User: What stands out on this target is an arginine on a helix, with glutamates and a lysine close by and a proline-rich loop next door. The target is the DUF4242 domain-containing protein from a Chloroflexota bacterium, and the binder is an antibody Fv.
Target sequence: MLFLVEASVDAANTAALDTLFDAFRRDAARAAGELVEVHVSRNLNRAYVVIEHTDGLGLEATLREQLTFESIDQVRLVGAELADVKAVRGEARFLVEWDFPPTLTMETYLARKKEKAPLYAQIPEVTFLRTYVREDMVKCLCFYDGPDSAAVCRARDIVGAPVHRLSELQGAPVNVG
Starting VH and VL: VH: QVQLQQSRAELARPGASVKMSCKASGYTFTDSVIQWVKQRPGQALEWIGYINLSLDITKNNQKFKDKATLTADKSSSTAYMQLSSLTSDDSAVYYCARQEGLEQYWGQGTTLTVSS VL: DIVLTQSPAILSVTPGDSVSLSCRASQSVNQELHWYQQRSHESPRLLITYADILVSGIPSRFSGNGSGTDFTLNINSVETEDFGMYFCQQEYLLPLTFGGGTKLEIK

Folding the sequences together gives this model.
Amino acid sequence: MLFLVEASVDAANTAALDTLFDAFRRDAARAAGELVEVHVSRNLNRAYVVIEHTDGLGLEATLREQLTFESIDQVRLVGAELADVKAVRGEARFLVEWDFPPTLTMETYLARKKEKAPLYAQIPEVTFLRTYVREDMVKCLCFYDGPDSAAVCRARDIVGAPVHRLSELQGAPVNVG
Amino acid sequence: QVQLQQSRAELARPGASVKMSCKASGYTFTDSVIQWVKQRPGQALEWIGYINLSLDITKNNQKFKDKATLTADKSSSTAYMQLSSLTSDDSAVYYCARQEGLEQYWGQGTTLTVSS
Amino acid sequence: DIVLTQSPAILSVTPGDSVSLSCRASQSVNQELHWYQQRSHESPRLLITYADILVSGIPSRFSGNGSGTDFTLNINSVETEDFGMYFCQQEYLLPLTFGGGTKLEIK
């Protein structure tokens, strides 16, 4: 199972991000989970953390022992394989969030996405990387690579997907080890 | 094959209540969103609300919050709509509809006539 | 509430004509717009979903386009079974709303 942790952060600089990433990795492992990826907004005030865990039991309680965060929610990975995500680090430059209308189901979302996905060929300078969809259908988080945020917005227009929030992501710290 | 069978036509007096049913067959009821729609003769459709059985969420159009109550019985695969404090403005055909992927299935409609 | 304005209210045509029906939203609904057909004394039938996706089992003479506030349903070579009411519906914000409809009738 996959879980999305969202946190407000107050990192003074990029070196403070390594400490934050190490804290999430350590505490995910303490909770018997595995850190999949961590992203921080370029303005260094928000973190998005994906953790794999067998059943989610005790995960939140363990993380809150040493970490402060706003939410933890179960998500589904769409458009990529988990093993590939774990092998590839720091590739996402942009995050788009879409807050779902209440009538949207997972089945309808996936069917719509399949019908619209070929349209990305119309804007080859933008790469759709992967999506995390909250299992409660509150929102999705779509990761992109591209030259700038305007290009990502054009890609969203082409595939007919709303943009409620767009964040440029700070590049992932290099952590060889 | 997906089927939505609605209850038969209702005749009611002003001030009464009625409860309509929408019985589903040919799909997993608990994975669905059931919507309810009102249509007076020769008029446009009005959205009443929905029940999302997967997430256990019910939401009404504000217009109908004191008029319509949406419920479901998962064991009988039946959605219900209760209309209360009936007036002549409630005389209409009422539809239930289910979304499945990019397709929709509609019940045949239940006609409500409110007369003194 | 998001208002959907359909035009024309009535469209009189001969079988074989090609037609376009308009739906305008009071604010952007992105592509969260659907088109329905309703024949006399029948339940509504979904034709086009998310502005331009043709629903399985709907004839290819139907197509949709648009984004934001302006949407069009196209019917190429109208057939006798196509006469009836056509409604647009937005799914962008609650409450969900429908347009007032366009009646397609035989001339």
How does this Fv meet that arginine?

Model: The arginine is R112 of the target, and VL E32, in CDR-L1, forms a salt bridge with it. Around it, VH L102 rests on A111, R112 and E115, while VL Y50 lies against T108 and R112. VL D52 pairs with K116, and VL I53 covers E115 and K116. On the neighbouring loop, VH Y50 contacts P102 and T103, VL L94 sits on P102, and VL E91 hydrogen-bonds to T103. One awkward spot is VH E100, a negative charge near the target's E107. Residues are numbered straight along each chain, not by an antibody scheme. The structures, and the verdicts drawn by comparing their interface scores, all come from a structure prediction model; nothing here is measured. Each variant is compared with the parent sequence, meaning the best design so far.

User: Start with VL L94F. L94 is in CDR-L3 and touches P102. What does a larger, aromatic side chain do there?

Model: Predicted affinity falls sharply, so the parent sequence keeps L94. The model finds no binding pose it can trust for F94, so there are no new contacts to read. A likely reason is size: phenylalanine is bulkier than leucine and may not fit in the space beside P102.

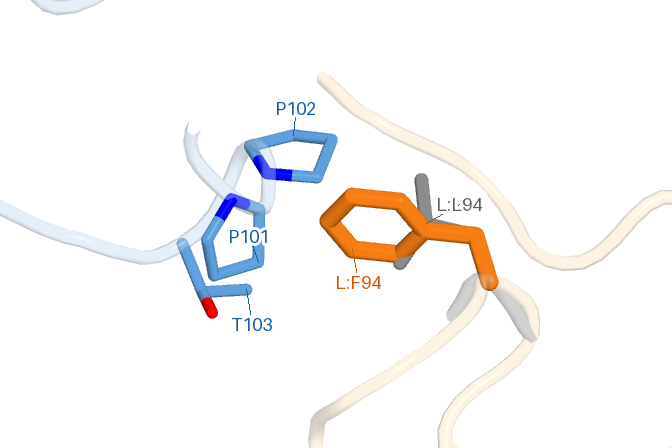
VL L94F near P101, P102 and T103 of the target (blue), with the old side chain in gray and the new one in orange, laid onto the earlier design's pose. Only one of the repeated predictions is pictured each time, with dashes for its possible hydrogen bonds; the text counts only contacts that most of the models share.

User: Next is VL I53R, in CDR-L2. I53 lies against E115 and K116, one acidic and one basic. Does an arginine suit that pair?

Model: The variant is a far poorer predicted binder, and I53 stays. Again no reliable pose emerges, so the fate of R53 is unknown. The mutation swaps a greasy side chain for a long, charged one, and repulsion from K116 may outweigh any attraction to E115.

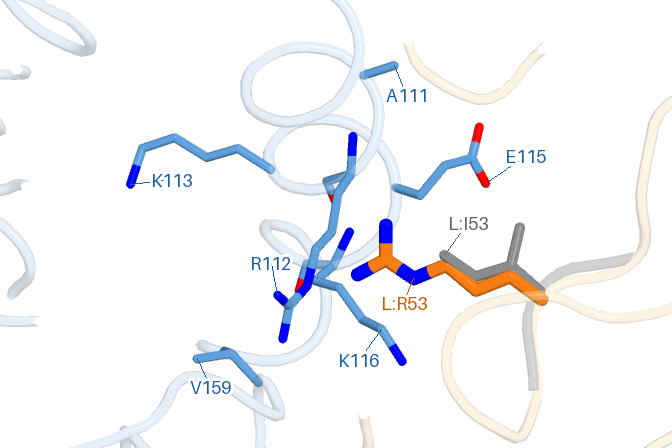
VL I53R near R112, E115 and K116 of the target, laid onto the earlier design's pose.

User: Now two mutations together, VH E100H and VL Y50F. E100, in CDR-H3, sits near E107 with the same charge. Y50, in CDR-L2, lies against T108 and R112, and its backbone hydrogen-bonds to K116.

Model: This pair gives a predicted gain, and both mutations enter the parent sequence. H100 now hydrogen-bonds to E107 and rests against it. F50 keeps T108 and R112, though the backbone bond to K116 is no longer seen. Removing a negative charge that faces E107 probably helps, but the pair alone can't show how much each mutation contributes.

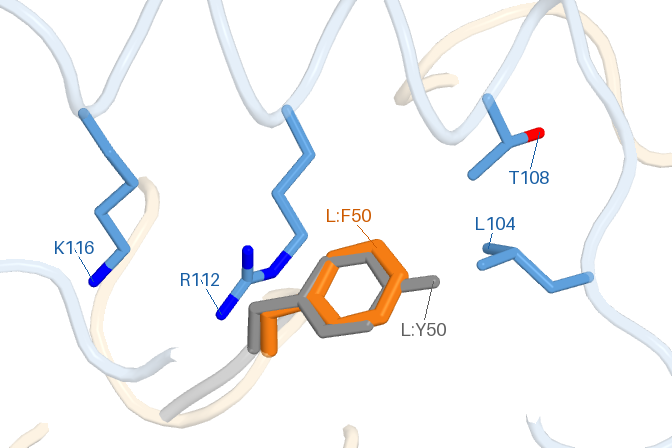
VL Y50F near L104, T108, R112 and K116 of the target.

User: Then VH Q104R, towards the end of CDR-H3. Q104 has no lasting contact with the target. Can a mutation there matter?

Model: In the model it does: predicted binding is stronger, and R104 joins the parent sequence. The contacts don't explain why. R104 doesn't settle against the target either, and the one other change is a small loss, since VL E91 no longer rests against T103. The gain is best recorded without a mechanism.

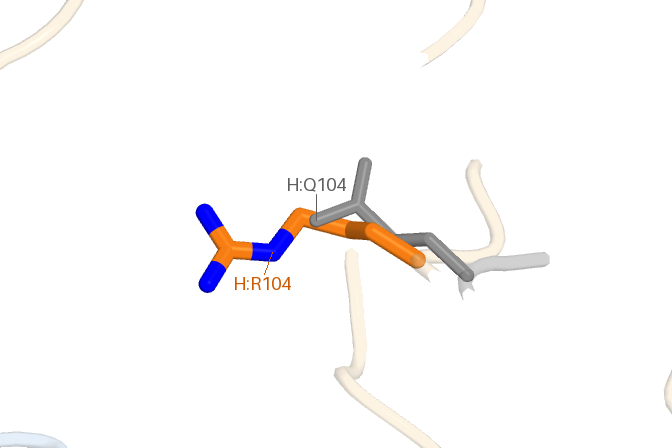
VH Q104R, with no target residue close enough to be drawn.

User: Back to the light chain, with VL Q31K and VL F50Y together. In the current parent sequence Q31 only grazes R112 and G160, while F50 covers L104, T108 and R112.

Model: Predicted affinity is essentially unchanged, so the parent sequence stays as it is. K31 sits against G160, and Y50 holds T108 and R112 but not L104. Both positions seem tolerant here, although two opposing effects could also cancel out.

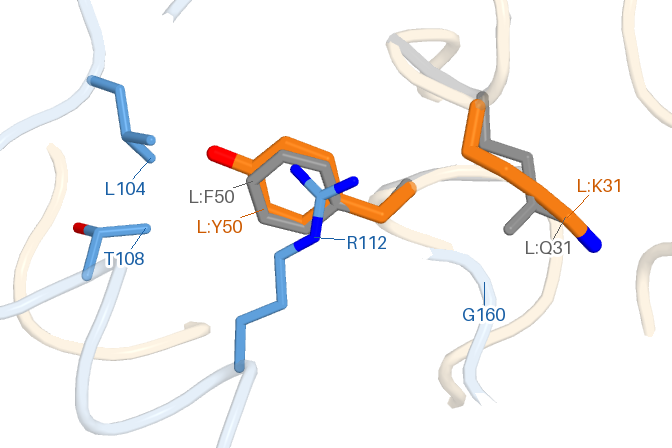
VL Q31K and VL F50Y near L104, T108, R112 and G160 of the target.

User: What about VH L102Y with VL L94W? L102 is the CDR-H3 leucine on A111, R112 and E115, and L94 is the one on P102.

Model: A large predicted loss, and neither mutation is kept. The model offers no dependable pose, so neither new side chain can be placed. Both replacements are bulky aromatics. L94F does similar damage alone, so L94W could be enough to cause this, and L102Y can't be judged separately.

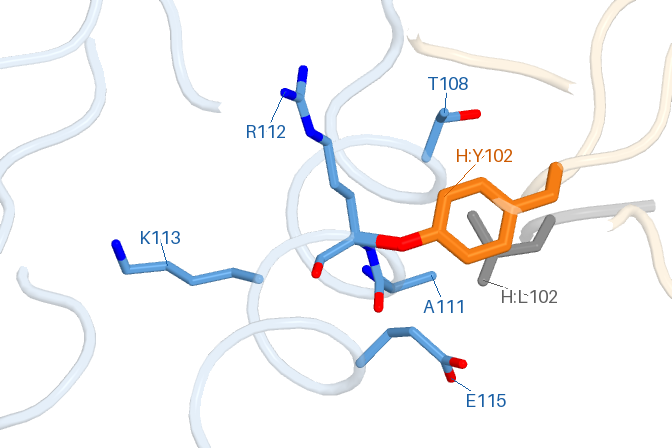
VH L102Y near T108, A111, R112 and E115 of the target.

User: Consider VH V33I with VL Y92E. V33, in CDR-H1, touches T105. Y92, in CDR-L3, has only slight contact with P101, P102 and H164.

Model: The variant is a better predicted binder, and I33 and E92 become part of the parent sequence. I33 reaches T103 as well as T105, which fits its slightly larger greasy side chain. E92 still only brushes P101 and P102. Nearby, VL E91 and VL L96 now both rest against T103. The two mutations aren't separated, so the credit stays shared.

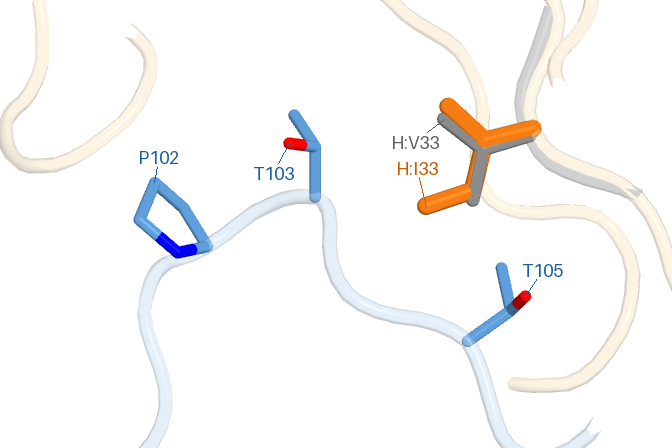
VH V33I near P102, T103 and T105 of the target.

User: VL L93V next. L93 is in CDR-L3, beside the important L94, but makes only marginal contact with P102.

Model: No real change in predicted affinity, so L93 remains. V93 has no lasting contact with the target, and VH Y50 loses its packing against P102. A side chain that contributes so little can probably be trimmed at little cost.

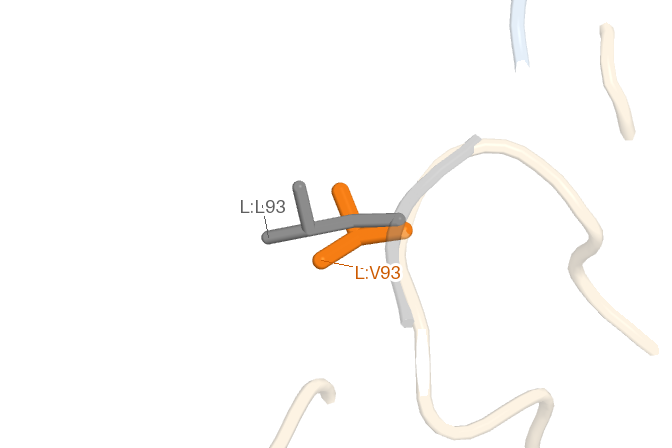
VL L93V, with no target residue close enough to be drawn.

User: Now VL F50Y alone. F50 lies on T108 and R112, and this mutation puts back the tyrosine of the starting design.

Model: Predicted binding stays level, and the parent sequence keeps F50. Y50 covers the same two residues, so an aromatic ring seems to be what matters, with or without the hydroxyl. This also bears on the earlier pair: if F50 and Y50 are nearly equal, VH E100H is the likelier source of that gain, though the test here is in a later parent sequence.

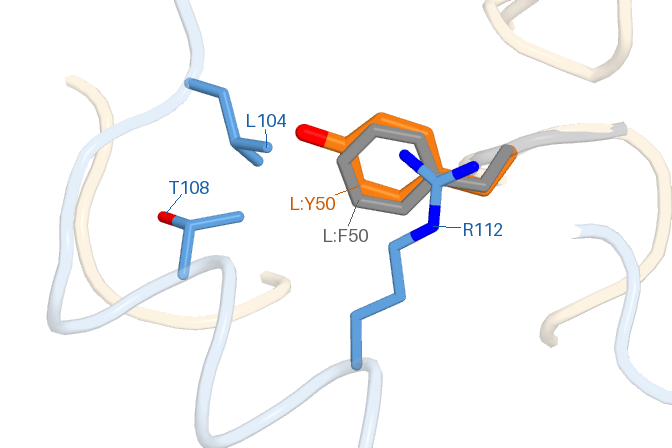
VL F50Y near L104, T108 and R112 of the target.

User: Try VH L102T with VL E91Y. L102 covers A111, R112 and E115. E91 hydrogen-bonds to T103 and rests against it.

Model: Predicted affinity is much lower, and both original residues stay. T102 touches only A111, and Y91 merely skims P101, P102 and T103, without the hydrogen bond. VH Y50 also loses its packing on P102. Threonine is smaller and more polar than leucine, which fits the lost coverage, but the two mutations can't be told apart.

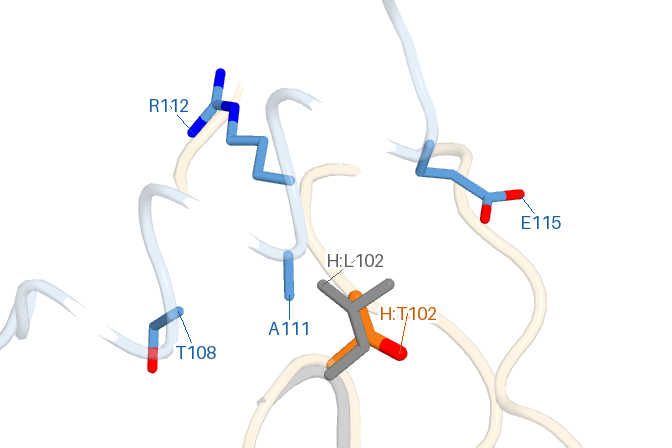
VH L102T near T108, A111, R112 and E115 of the target.

User: Return to R112 with VL E32K, paired with VL L94G. E32 forms the salt bridge with R112 and also touches P101, and L94 sits on P102.

Model: Predicted binding is far weaker, so E32 and L94 are retained. No pose is trustworthy enough to show new contacts. E32K puts a positive charge where a negative one met R112, and L94G removes a whole side chain. Either could do harm, and the variant doesn't say which does more.

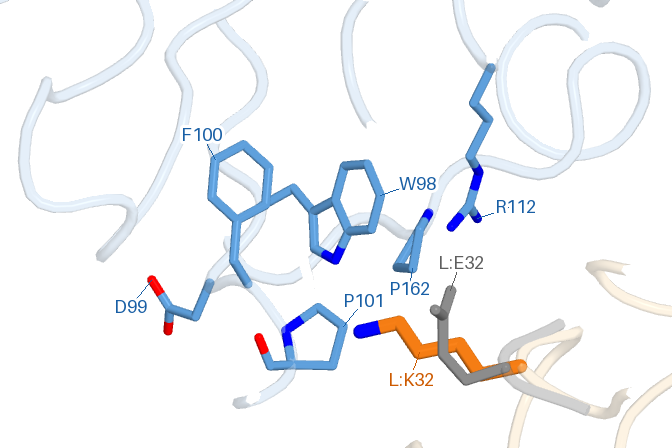
VL E32K near W98, P101, R112 and P162 of the target, laid onto the earlier design's pose.

User: And VL I53E with VL E91L? I53 lies on E115 and K116, and E91 holds T103.

Model: This is a poorer predicted binder, and the parent sequence is unchanged. E53 gains a salt bridge with K116 but also sits near E115, which has the same charge. L91 only lightly meets P101, P102 and T103 and has no hydrogen bond. VH Y50 loses both its packing on P102 and its hydrogen bond to that residue's backbone. The new salt bridge evidently doesn't make up for the rest, though the blame can't be divided.

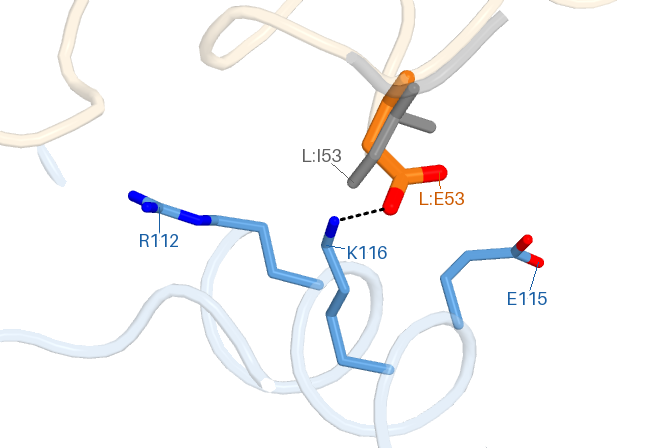
VL I53E near R112, E115 and K116 of the target.

User: What if I53 stays greasy, as in VL I53L? The contacts at stake are again E115 and K116.

Model: Predicted affinity holds steady, and I53 is kept. L53 rests on the same two residues. Leucine and isoleucine are alike in size and polarity, so the match is unsurprising.

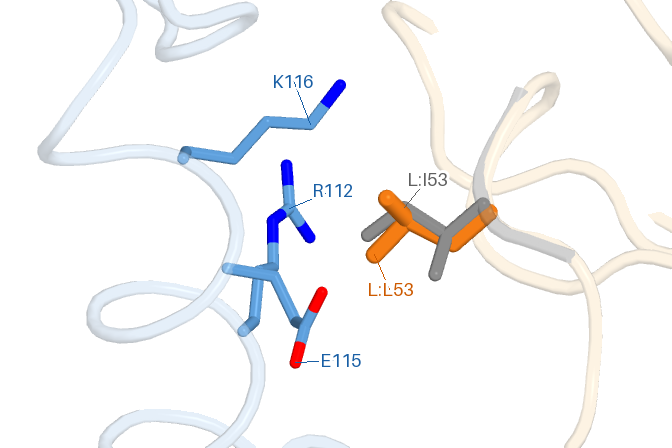
VL I53L near R112, E115 and K116 of the target.

User: VH R98L, then. R98 is at the start of CDR-H3 and has no stable contact with the target.

Model: The prediction barely moves, so R98 stays. L98 doesn't meet the target either. Around it, the side chain of VH Q99 gains a hydrogen bond to the backbone of T103, while the backbone of VH G101 loses its bond to E107. One gained and one lost may roughly balance.

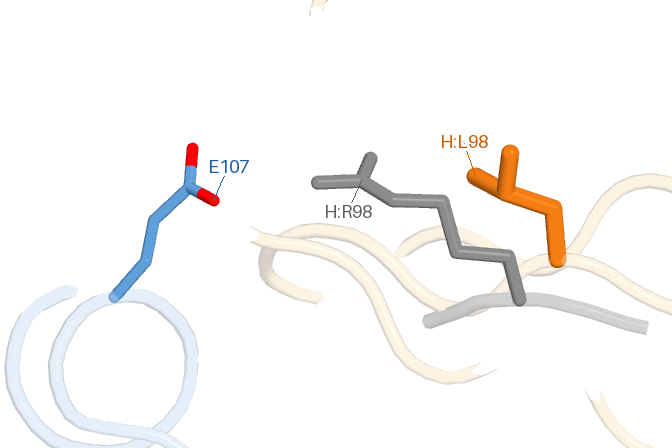
VH R98L near E107 of the target.

User: Another pair is VL Q31E with VL F50Y. Q31 touches G160, and F50 covers T108 and R112.

Model: There is no meaningful predicted difference, and the parent sequence carries on with Q31 and F50. E31 still touches G160, and Y50 still covers T108 and R112. With the main contacts kept, a flat result makes sense.

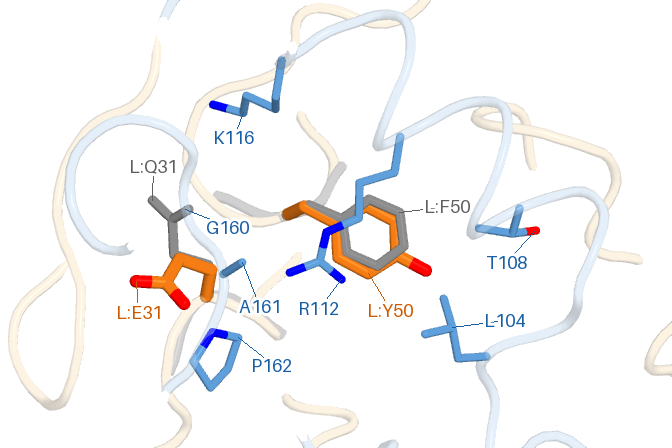
VL Q31E and VL F50Y near T108, R112, K116 and G160 of the target.

User: Now VH G101S with VL E32K. The backbone of G101, in CDR-H3, hydrogen-bonds to E107 and T108, and E32 has its salt bridge to R112 and its contact with P101.

Model: Predicted affinity drops steeply, and neither mutation is adopted. The model gives no pose to rely on. E32K again reverses the charge facing R112, a plausible cause, but G101S comes with it and its own effect stays unknown.

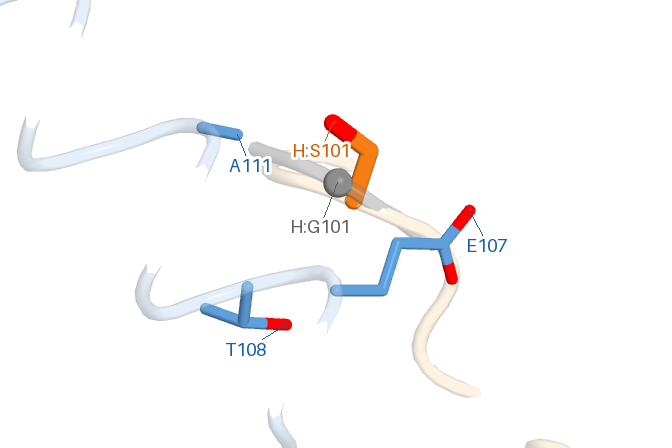
VH G101S near E107, T108 and A111 of the target.

User: Last for CDR-H3 here, VH G101L with VH L102A. G101 makes those backbone bonds to E107 and T108, and L102 covers A111, R112 and E115.

Model: The variant is a much poorer predicted binder, so G101 and L102 both remain. L101 rests against E107 and keeps the backbone bond to T108, but not the one to E107. A102 has no lasting contact with the target. Alanine is probably too short to cover what leucine covers, though G101L may add to the loss.

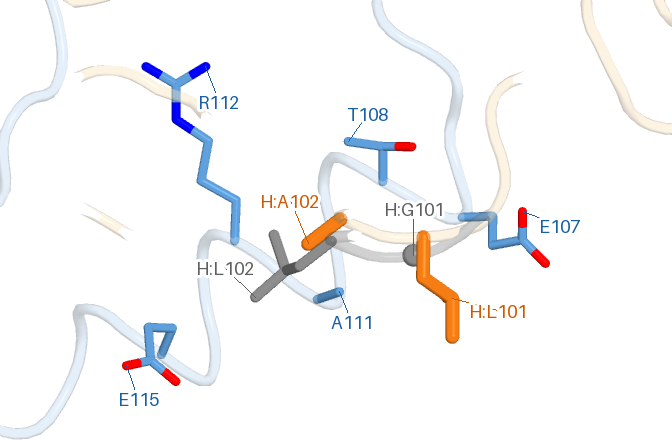
VH G101L and VH L102A near E107, T108, A111, R112 and E115 of the target.

User: So which sequence comes out best overall, and how does it compare with the start?

Model: The best is the current parent sequence, with VH V33I, E100H and Q104R and VL Y50F and Y92E. It is predicted to bind far more strongly than the starting design, and its modelled interface is confident. Whether it really binds is unknown.
Best VH and VL: VH: QVQLQQSRAELARPGASVKMSCKASGYTFTDSIIQWVKQRPGQALEWIGYINLSLDITKNNQKFKDKATLTADKSSSTAYMQLSSLTSDDSAVYYCARQHGLERYWGQGTTLTVSS VL: DIVLTQSPAILSVTPGDSVSLSCRASQSVNQELHWYQQRSHESPRLLITFADILVSGIPSRFSGNGSGTDFTLNINSVETEDFGMYFCQQEELLPLTFGGGTKLEIK

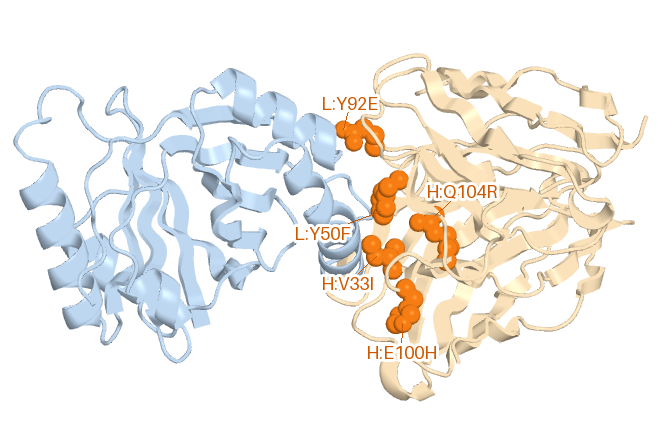
The whole final complex, with the target in pale blue, the binder in pale orange, and the side chains that differ from the start as orange spheres.

User: What does this target want from a binder?

Model: The predictions favor a negative charge facing R112, which VL E32 supplies. Both variants with a lysine there fare far worse, though each carries a second mutation. Beside it, VL position 50 wants an aromatic ring over T108 and R112, and phenylalanine and tyrosine serve about equally.

Leucine is the safest choice at VH 102, over A111, R112 and E115. Tyrosine, threonine and alanine all appear in much weaker predicted variants, always with a partner mutation. VL 94, against P102, also favors leucine: phenylalanine fails alone, while tryptophan and glycine fail in company. VL 53 wants a medium-sized greasy side chain over E115 and K116. Isoleucine and leucine are equivalent, arginine is strongly disfavored, and glutamate appears only in a weaker pair.

Near E107, avoid adding negative charge. Histidine at VH 100 probably helps by hydrogen-bonding there, and VH D31 still sits close to E107 with the same charge, a spot left untested. Glycine at VH 101 is best left alone, since both variants that change it do badly, though never by that mutation alone. On the loop, keep VL E91 for its hydrogen bond to T103, with the same caution, and isoleucine at VH 33 is a reasonable choice against T103 and T105.

VL 31 and VL 93 look tolerant, as does VH 98, so they offer freedom more than predicted affinity. VH Q104R is a reminder that a predicted gain can come without any visible contact to explain it.